# Mutating a nanobody against a bacterial acylphosphatase

The target was a bacterial acylphosphatase: MNARAVREYALIEGEVQGVGFRWFVRSCALRFSLTGWVRNRCDGAVELEAQGEPAALEAFFELVREGPRFAEVRSLTRRRVGIESGYHFEIVF

The starting design was a nanobody (VHH): QLQLVESGGGLVQAGGSMRLSCAASRNYEISAAGWHRQAPGKQRELVAKIRAVGTGYADSVKGRFTISRDNTKNTVYLQMNSLKVEDTAVYYCAAVIKAFDELYWGQGTQVTVSS

Computed backbone of the complex, before any changes:
């Protein structure tokens, strides 16, 4: 039972494609028991939705803002979105 | 099976030079790569990185180390000049394979700089 789950959309801009970002995001999401998805956009950004406990989301986004070793995150924007059913965090093409 | 194959490590006197190489075991395209090093009792640290748009270096190696790649051989190099005893470490190649957007690590190669 998820008494306080929230879901957020995020757009990540910078040197974020081709640097293992999607794999990194999925690994962080699994560590914090989040559900959702991540994908590359045609304009060079990475976008995701993540759902779970608010404290877990904050910890998750702290790691995402740092990024994986070869990335450079220049911008990370977040907004609340509606809850969705699901049990997985997937990389989407 | 994908593997990163490292070569070039060993023993060198201070002030000397050494070149490390790192290649994917198949013709997988590398989208980003770099070297990290780990000295005894220290955490692994980024030494140099290369992407399509440029290179980056740790402050401790700027001006002495140069990362490069040969896209026709799908190989990444680290040229290390003016080596110091404090450069002694295990050097690990890391590379992102474009097709998978996934980071792979080599097994590491020892670089020992003697005075």
């Amino acid at each position: 039972m998820n008494a306080r789950a929230v879901r957020e959309y995020a757009l990540i801009e910078g040197e974020v494609q081709g640097v293992g970002f999607r794999w990194f995001v999925r690994s962080c999401a699994l560590r914090f028991s989040l559900t959702g998805w991540v994908r590359n956009r045609c304009d060079g950004a990475v976008e995701l939705e993540a759902q779970g406990e608010p404290a877990a989301l904050e910890a998750f986004f702290e790691l995402v803002r740092e990024g994986p070793r070869f990335a450079e995150v220049r911008s990370l924007t977040r907004r609340r979105v509606g809850i969705e059913s699901g049990y997985h965090f997937e990389i989407v093409f | 099976q994908l593997q990163l194959v490292e070569s070039g490590g060993g023993l060198v006197q201070a002030g000397g030079s050494m070149r490390l190489s790192c290649a994917a075991s198949r013709n997988y395209e590398i989208s980003a790569a770099g070297w990290h090093r780990q000295a005894p009792g220290k955490q692994r640290e980024l030494v140099a990185k290369i992407r399509a748009v440029g290179t980056g270096y740790a402050d401790s190696v700027k001006g002495r180390f140069t990362i490069s790649r040969d896209n026709t051989k799908n190989t990444v190099y680290l040229q290390m000049n003016s080596l110091k005893v404090e450069d002694t470490a295990v050097y690990y190649c890391a590379a992102v394979i474009k097709a998978f957007d996934e980071l792979y690590w080599g097994q590491g190669t020892q670089v020992t700089v003697s005075s």

All structures and binding outcomes here were computer predictions, not measurements. Residues are numbered sequentially along each chain, not by an antibody scheme.

The starting binder gathered Ala32, His36, Lys49, Ala94, Val96 and Leu103 around the target's loop residue Phe70, while its framework residues His36 and Trp105 met the neighbouring target Arg69. In CDR3, Asp101 hydrogen-bonded to the backbone of target Gly20, Phe21 and Arg22 and formed a salt bridge with Arg22, while Glu102 lay against target Trp23. CDR1's Ser31 bonded to the backbone of target Gly18, and CDR2's Arg51 and Val53 reached target Glu15.

Each trial mutated the best binder so far, called the parent, and was compared with it.

Trial 1. A32N and A33V enlarged two CDR1 alanines: Ala32 rested on target Phe70, and Ala33 grazed it. With both in place, the binder was predicted to underperform the parent. No reliable binding arrangement emerged, perhaps because there was little spare room beside the ring.

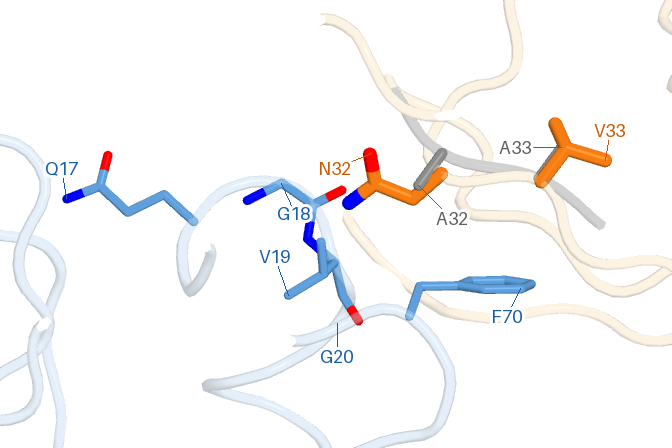
A32N and A33V are laid onto the parent's pose near target Val19 and Phe70, with old side chains gray, new ones orange and target residues blue. Here and below, any dashes link polar atoms that lie close in one sampled model; the text follows the consensus of the predictions, so the two can differ.

Trial 2. A33L and L103Y changed Ala33, at the edge of target Phe70, and CDR3's Leu103, which leaned on that ring. Judged against the parent, the variant's predicted hold was looser. Its placement was uncertain. Both mutations added bulk, so either might have crowded the site.

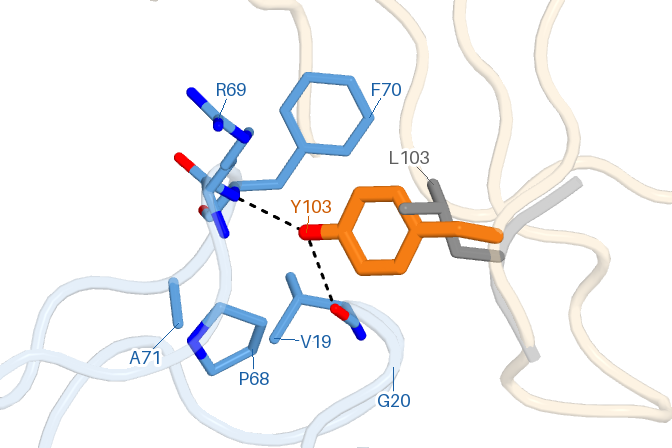
L103Y is shown near target Pro68, Arg69 and Phe70.

Trial 3. Y57A removed a CDR2 ring with no lasting target contact, and A94E replaced a CDR3 alanine touching target Phe70. If tested, the variant was expected to come out ahead of the parent, and both mutations were carried forward. Glu94 kept the Phe70 contact and formed a salt bridge with target Arg69. Binder Leu46 also reached Arg69, and binder Arg51 paired with target Glu72, while the binder's His36 left Phe70 and its Trp105 left Arg69. The charge pair at Glu94 plausibly helped, although Y57A may have contributed.

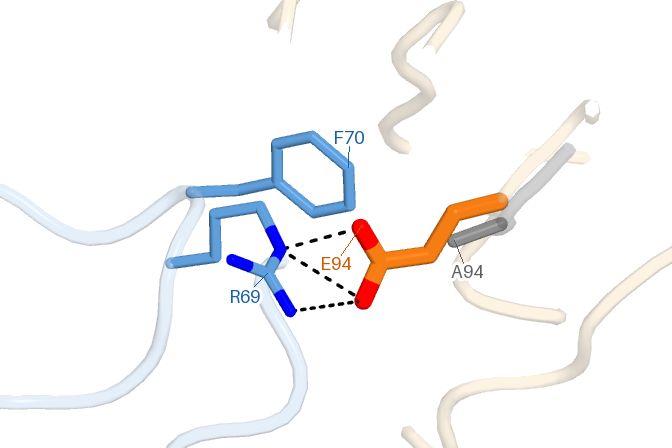
A94E is shown with target Arg69 and Phe70.

Trial 4. F100S and D101V altered CDR3. Phe100's backbone had bonded to target Trp23, while Asp101 held the target backbone from Val19 to Arg22 and paired with Arg22's charge. With these mutations, the modelled binder greatly underperformed the parent and had no dependable pose. Valine's side chain can form neither hydrogen bonds nor salt bridges, a likely cost, though F100S was not assessed separately.

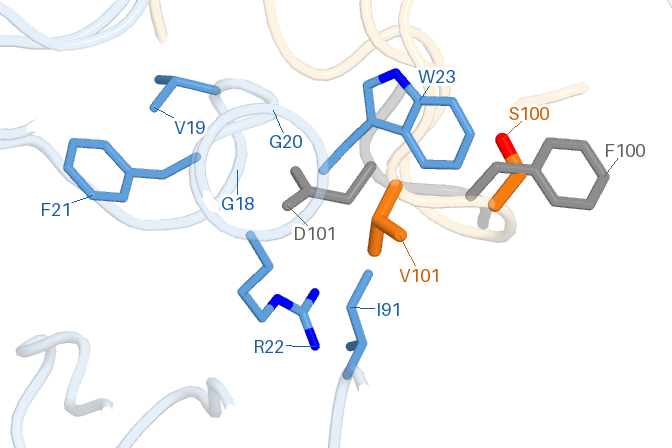
D101V and F100S are shown beside the target stretch from Gly18 to Trp23.

Trial 5. K49V replaced a CDR2 lysine lying on target Phe70, and E102R reversed the charge of a glutamate against target Trp23. The variant's predicted hold was far firmer than the parent's, and it became the new parent. Val49 and Arg102 kept those same partners, so the contacts did not explain the gain. Valine may have offered Phe70 a more nonpolar neighbour, and arginine can interact favorably with a tryptophan ring, but neither effect was isolated.

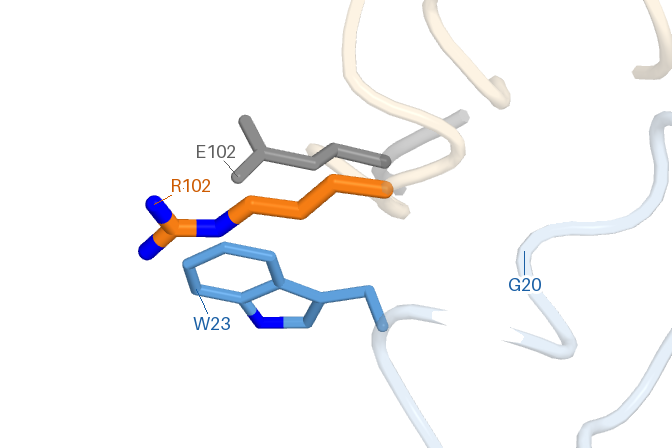
E102R is shown with target Gly20 and Trp23.

Trial 6. V53N changed the valine touching target Glu15, and R102I replaced the arginine on target Trp23. In a test, this pair would be expected to finish far behind the parent. Both positions kept their partners, but binder Arg51 lost its packing against target Glu15, as did binder Val96 against target Gly20. Those losses, or the removal of a positive charge beside the tryptophan, may have been responsible.

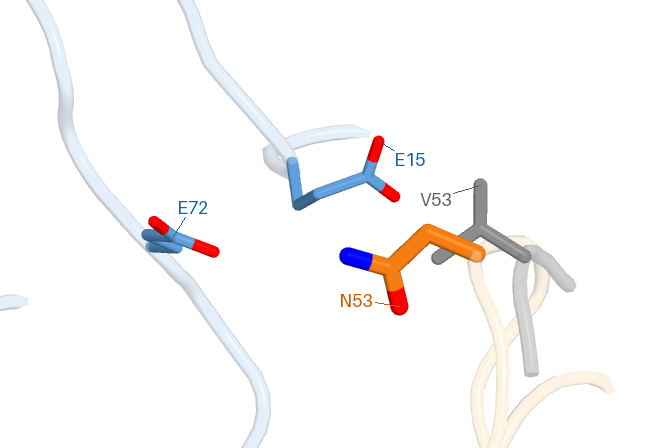
V53N is shown with target Glu15 and Glu72.

Trial 7. G34N added a side chain where CDR1's Gly34 skimmed target Phe70, and V53I enlarged the valine on target Glu15. So mutated, the binder was computed to underperform the parent. Asn34 settled against Phe70, but Ile53 scarcely reached Glu15. Binder His36, Val49 and Arg51 lost their packing on target Arg69, Phe70 and Glu15, respectively, suggesting that added bulk had disturbed the surrounding fit.

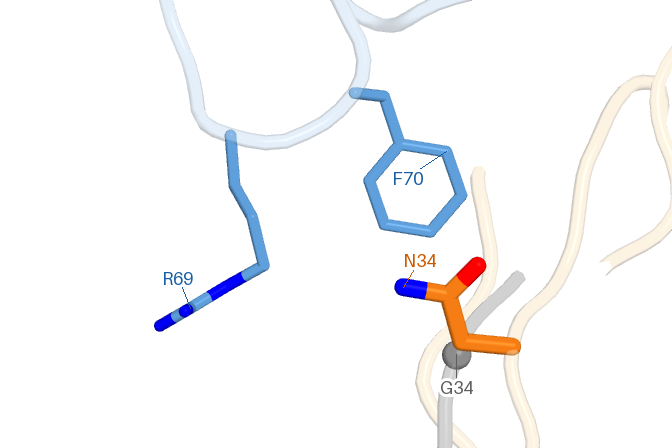
G34N is shown beside target Arg69 and Phe70.

Trial 8. A52R in CDR2 and K98E in CDR3 changed residues with no consistent target contact. Compared with the parent's, the modelled hold was neither firmer nor looser, and the parent was retained. Arg52 stayed clear of the target and Glu98 only brushed target Gly18, which probably explained why the charge changes mattered so little.

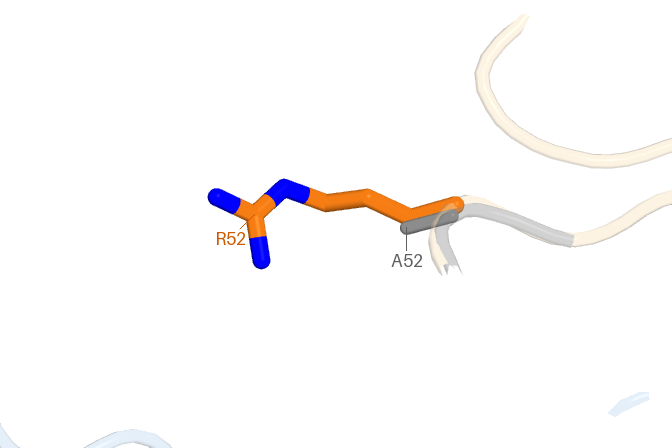
A52R is shown with no target residue near enough to draw.

Trial 9. G34D and L103Y replaced the glycine that grazed target Phe70 and the leucine that pressed on it. If tested, the variant was expected to trail the parent. Asp34 touched Phe70 and formed a salt bridge with target Arg69, and Tyr103 spread across target Gly20, Trp23, Pro68 and Phe70. However, binder Val49, Arg51 and Glu94 lost packing on target Phe70, Glu15 and Arg69, respectively. The new contacts apparently did not repay those displaced.

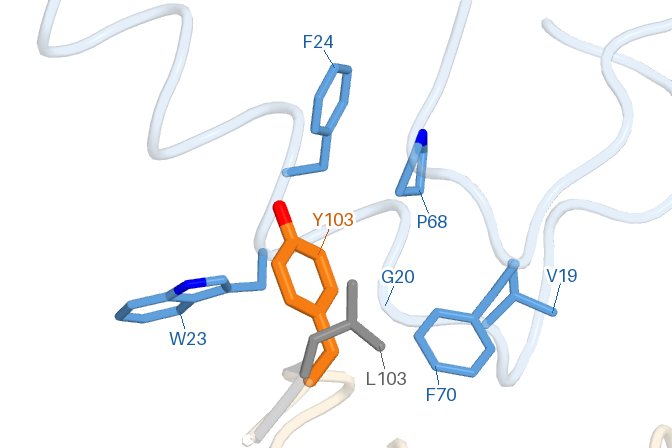
L103Y is shown among target Gly20, Trp23, Pro68 and Phe70.

Trial 10. D101F and R102Y put aromatic rings where Asp101 had bonded to target Gly20, Phe21 and Arg22 and Arg102 had met target Trp23. With both in place, the binder was predicted to fall far short of the parent. It could not be placed reliably. Backbone NH groups at the start of a helix, as here, suit a carboxylate, so losing the aspartate was one likely cause.

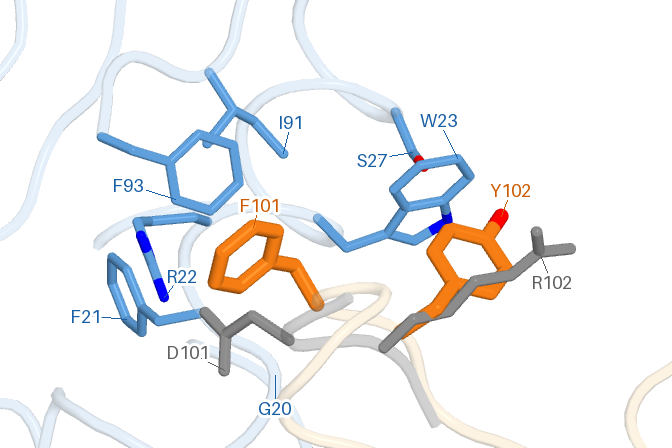
D101F and R102Y are laid onto the parent's pose near target Gly20, Arg22 and Trp23.

Trial 11. R51E reversed the charge of Arg51, which touched target Glu15 and Phe70 and bonded to Phe70's backbone. V96Q replaced a valine nestled against target Val19, Gly20 and Phe70. Against the parent, the computed hold was far looser. The binder adopted a different pose, with Glu51 bonding to the target backbone from Gly18 to Gly20 and pairing with target Arg22, and Gln96 meeting target Phe93. Repulsion from Glu15, or a polar group in a nonpolar spot, may have disfavored the original arrangement.

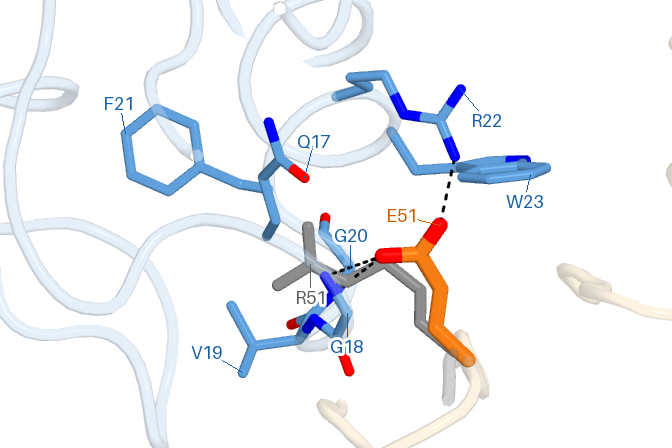
R51E is shown near target Gly18, Gly20 and Arg22, with the parent laid onto the variant's pose.

Trial 12. A33V enlarged the alanine bordering target Phe70, and E94Y replaced the glutamate that touched Phe70 and paired with target Arg69. In a test, the variant would be expected to land far behind the parent. No trustworthy pose was found. Crowding and the loss of the salt bridge were both plausible causes.

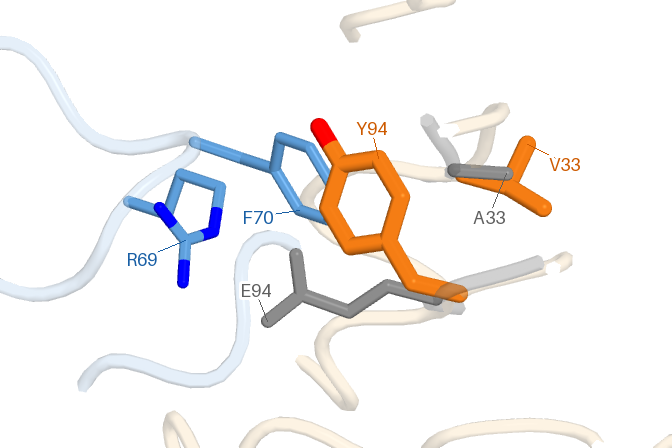
E94Y and A33V are laid onto the parent's pose beside target Arg69 and Phe70.

Trial 13. A33V was paired with E94R, changing the same two residues beside target Phe70 and Arg69. With these mutations, the modelled binder greatly underperformed the parent, and its position was unresolved. Arg94 would probably repel target Arg69, although A33V, shared with the previous trial, could have contributed to both results.

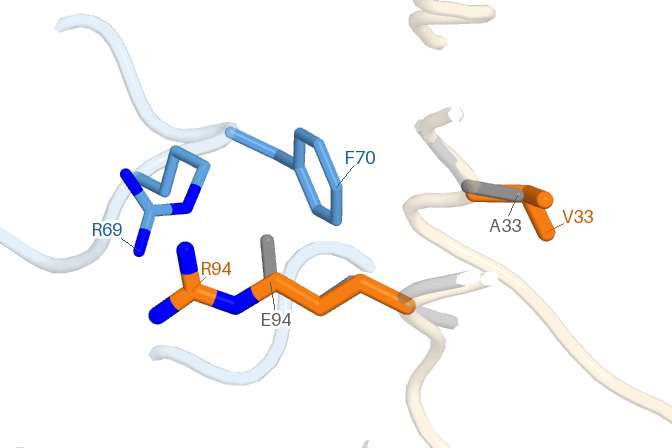
E94R and A33V are laid onto the parent's pose beside target Arg69 and Phe70.

Trial 14. A33K lengthened the alanine next to target Phe70, and D101P replaced the aspartate bonded to target Gly20 through Arg22. The predicted hold was far looser than the parent's, with no convincing pose. Proline lacks the carboxylate and restricts the loop's backbone, while lysine may simply not have fitted.

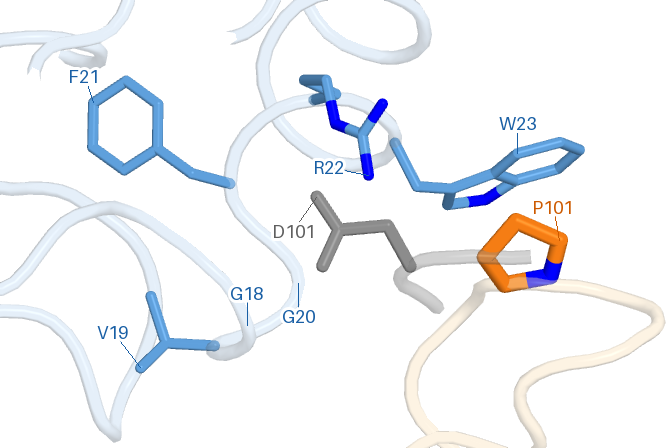
D101P is laid onto the parent's pose near target Gly20, Phe21 and Arg22.

Trial 15. R51V shortened the arginine spanning target Glu15 and Phe70, and V96L enlarged the valine against target Val19, Gly20 and Phe70. If tested, the pair was expected to come out far behind the parent. The binding geometry was uncertain. Valine lacks arginine's reach and hydrogen-bonding groups, and leucine, though still nonpolar, may have been a poor match in shape.

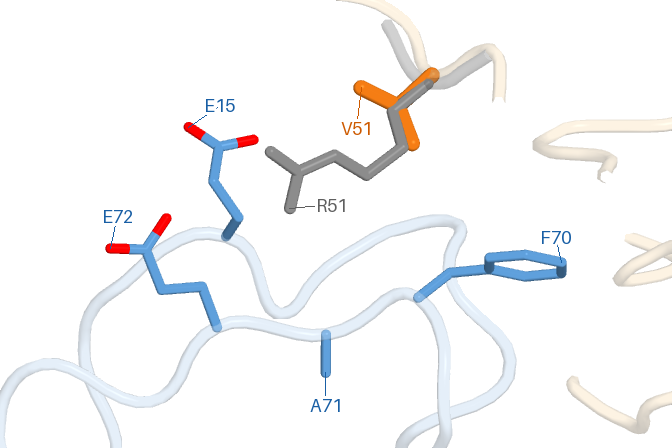
R51V is laid onto the parent's pose near target Glu15, Phe70 and Glu72.

Trial 16. R51N and R102E replaced two arginines, the first on target Glu15 and Phe70 and the second on target Trp23. With both changed, the binder was predicted to underperform the parent by a wide margin. No clear pose emerged. Losing positive charge near Glu15 or Trp23 could have accounted for this.

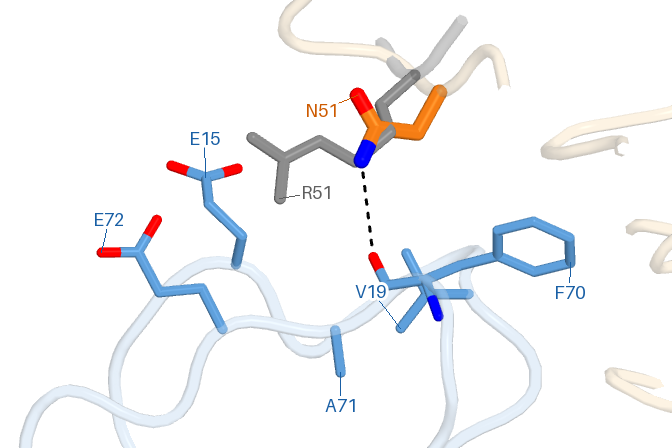
R51N is shown with target Glu15, Phe70 and Glu72.

Trial 17. E94S removed the acid paired with target Arg69, and V96M lengthened the valine touching target Val19, Gly20 and Phe70. Judged against the parent, the modelled hold was far looser. The complex was too uncertain to read contacts from, but serine could not preserve the salt bridge, and methionine may have been too long.

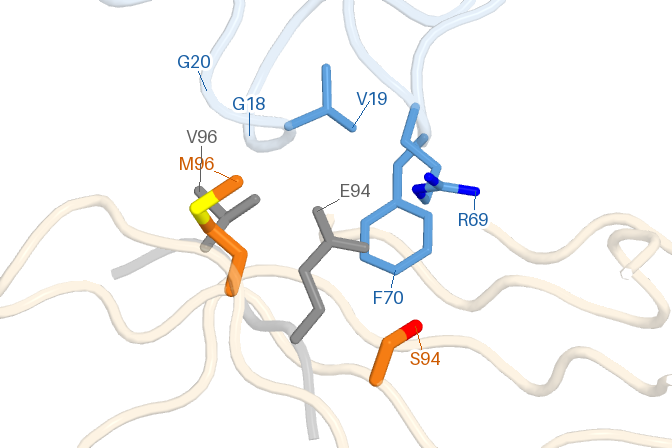
V96M and E94S are shown with target Val19, Gly20, Arg69 and Phe70.

Trial 18. R51T and E94A removed the charged side chains facing target Glu15 and Arg69, respectively, both of which also touched target Phe70. A test would be expected to put this variant far behind the parent. It lacked a reliable pose, consistent with one or both charges helping to orient the binder.

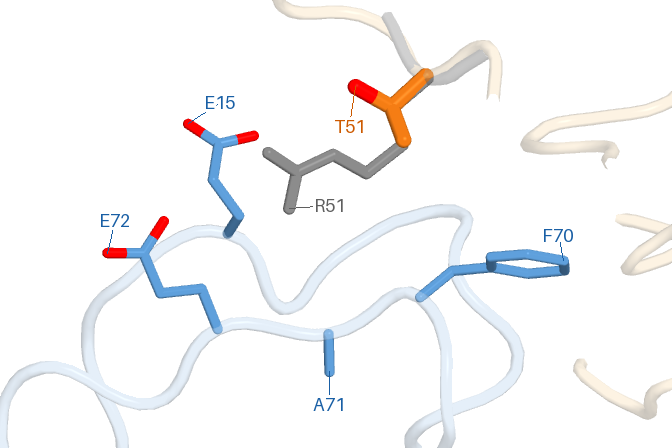
R51T is laid onto the parent's pose near target Glu15, Phe70 and Glu72.

Trial 19. E29P changed a CDR1 glutamate with no persistent target contact, and L103A trimmed the leucine on target Phe70. With both in place, the binder was predicted to outperform the parent, and the mutations were kept. Neither Pro29 nor Ala103 touched the target consistently, so the contacts did not explain the gain. Proline may have stiffened CDR1, or alanine may have eased crowding near Phe70.

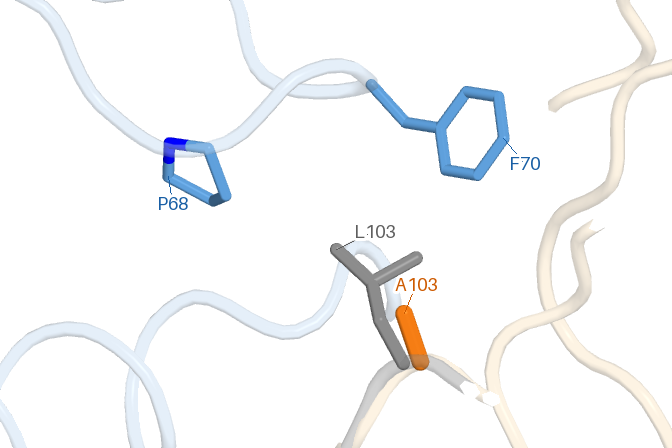
L103A is shown with target Pro68 and Phe70.

The best design overall came from trial 19 and carried E29P, K49V, Y57A, A94E, E102R and L103A: QLQLVESGGGLVQAGGSMRLSCAASRNYPISAAGWHRQAPGKQRELVAVIRAVGTGAADSVKGRFTISRDNTKNTVYLQMNSLKVEDTAVYYCEAVIKAFDRAYWGQGTQVTVSS

It was predicted to bind far better than the starting design, and its interface was modelled with confidence.

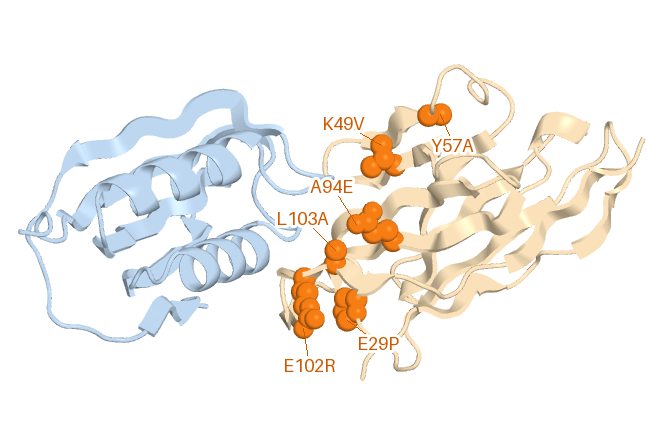
The final complex is shown with the target pale blue, the binder pale orange and side chains that differ from the start as orange spheres.

For this target, the predictions favored a binder that surrounded target Phe70 with compact nonpolar side chains (Ala32, Val49 and Val96) and placed complementary charges around them. Binder position 94 suited an acid facing target Arg69. Position 101 suited an aspartate that could accept backbone hydrogen bonds from target Gly20 through Arg22 and pair with Arg22. Arginine was favored at binder position 51, between target Glu15 and Phe70, and at 102, against target Trp23. Binder Ser31 and Val53 completed the interface at target Gly18 and Glu15.

The predictions disfavored variants that added bulk at binder positions 32 to 34, 96 or 103, or gave up Arg51, Glu94, Asp101 or Arg102. Because mutations always came in pairs, each single-position preference remained an inference. Taken together, they favored leaving target Phe70 enough room and keeping the charged partners around it, rather than adding contacts for their own sake.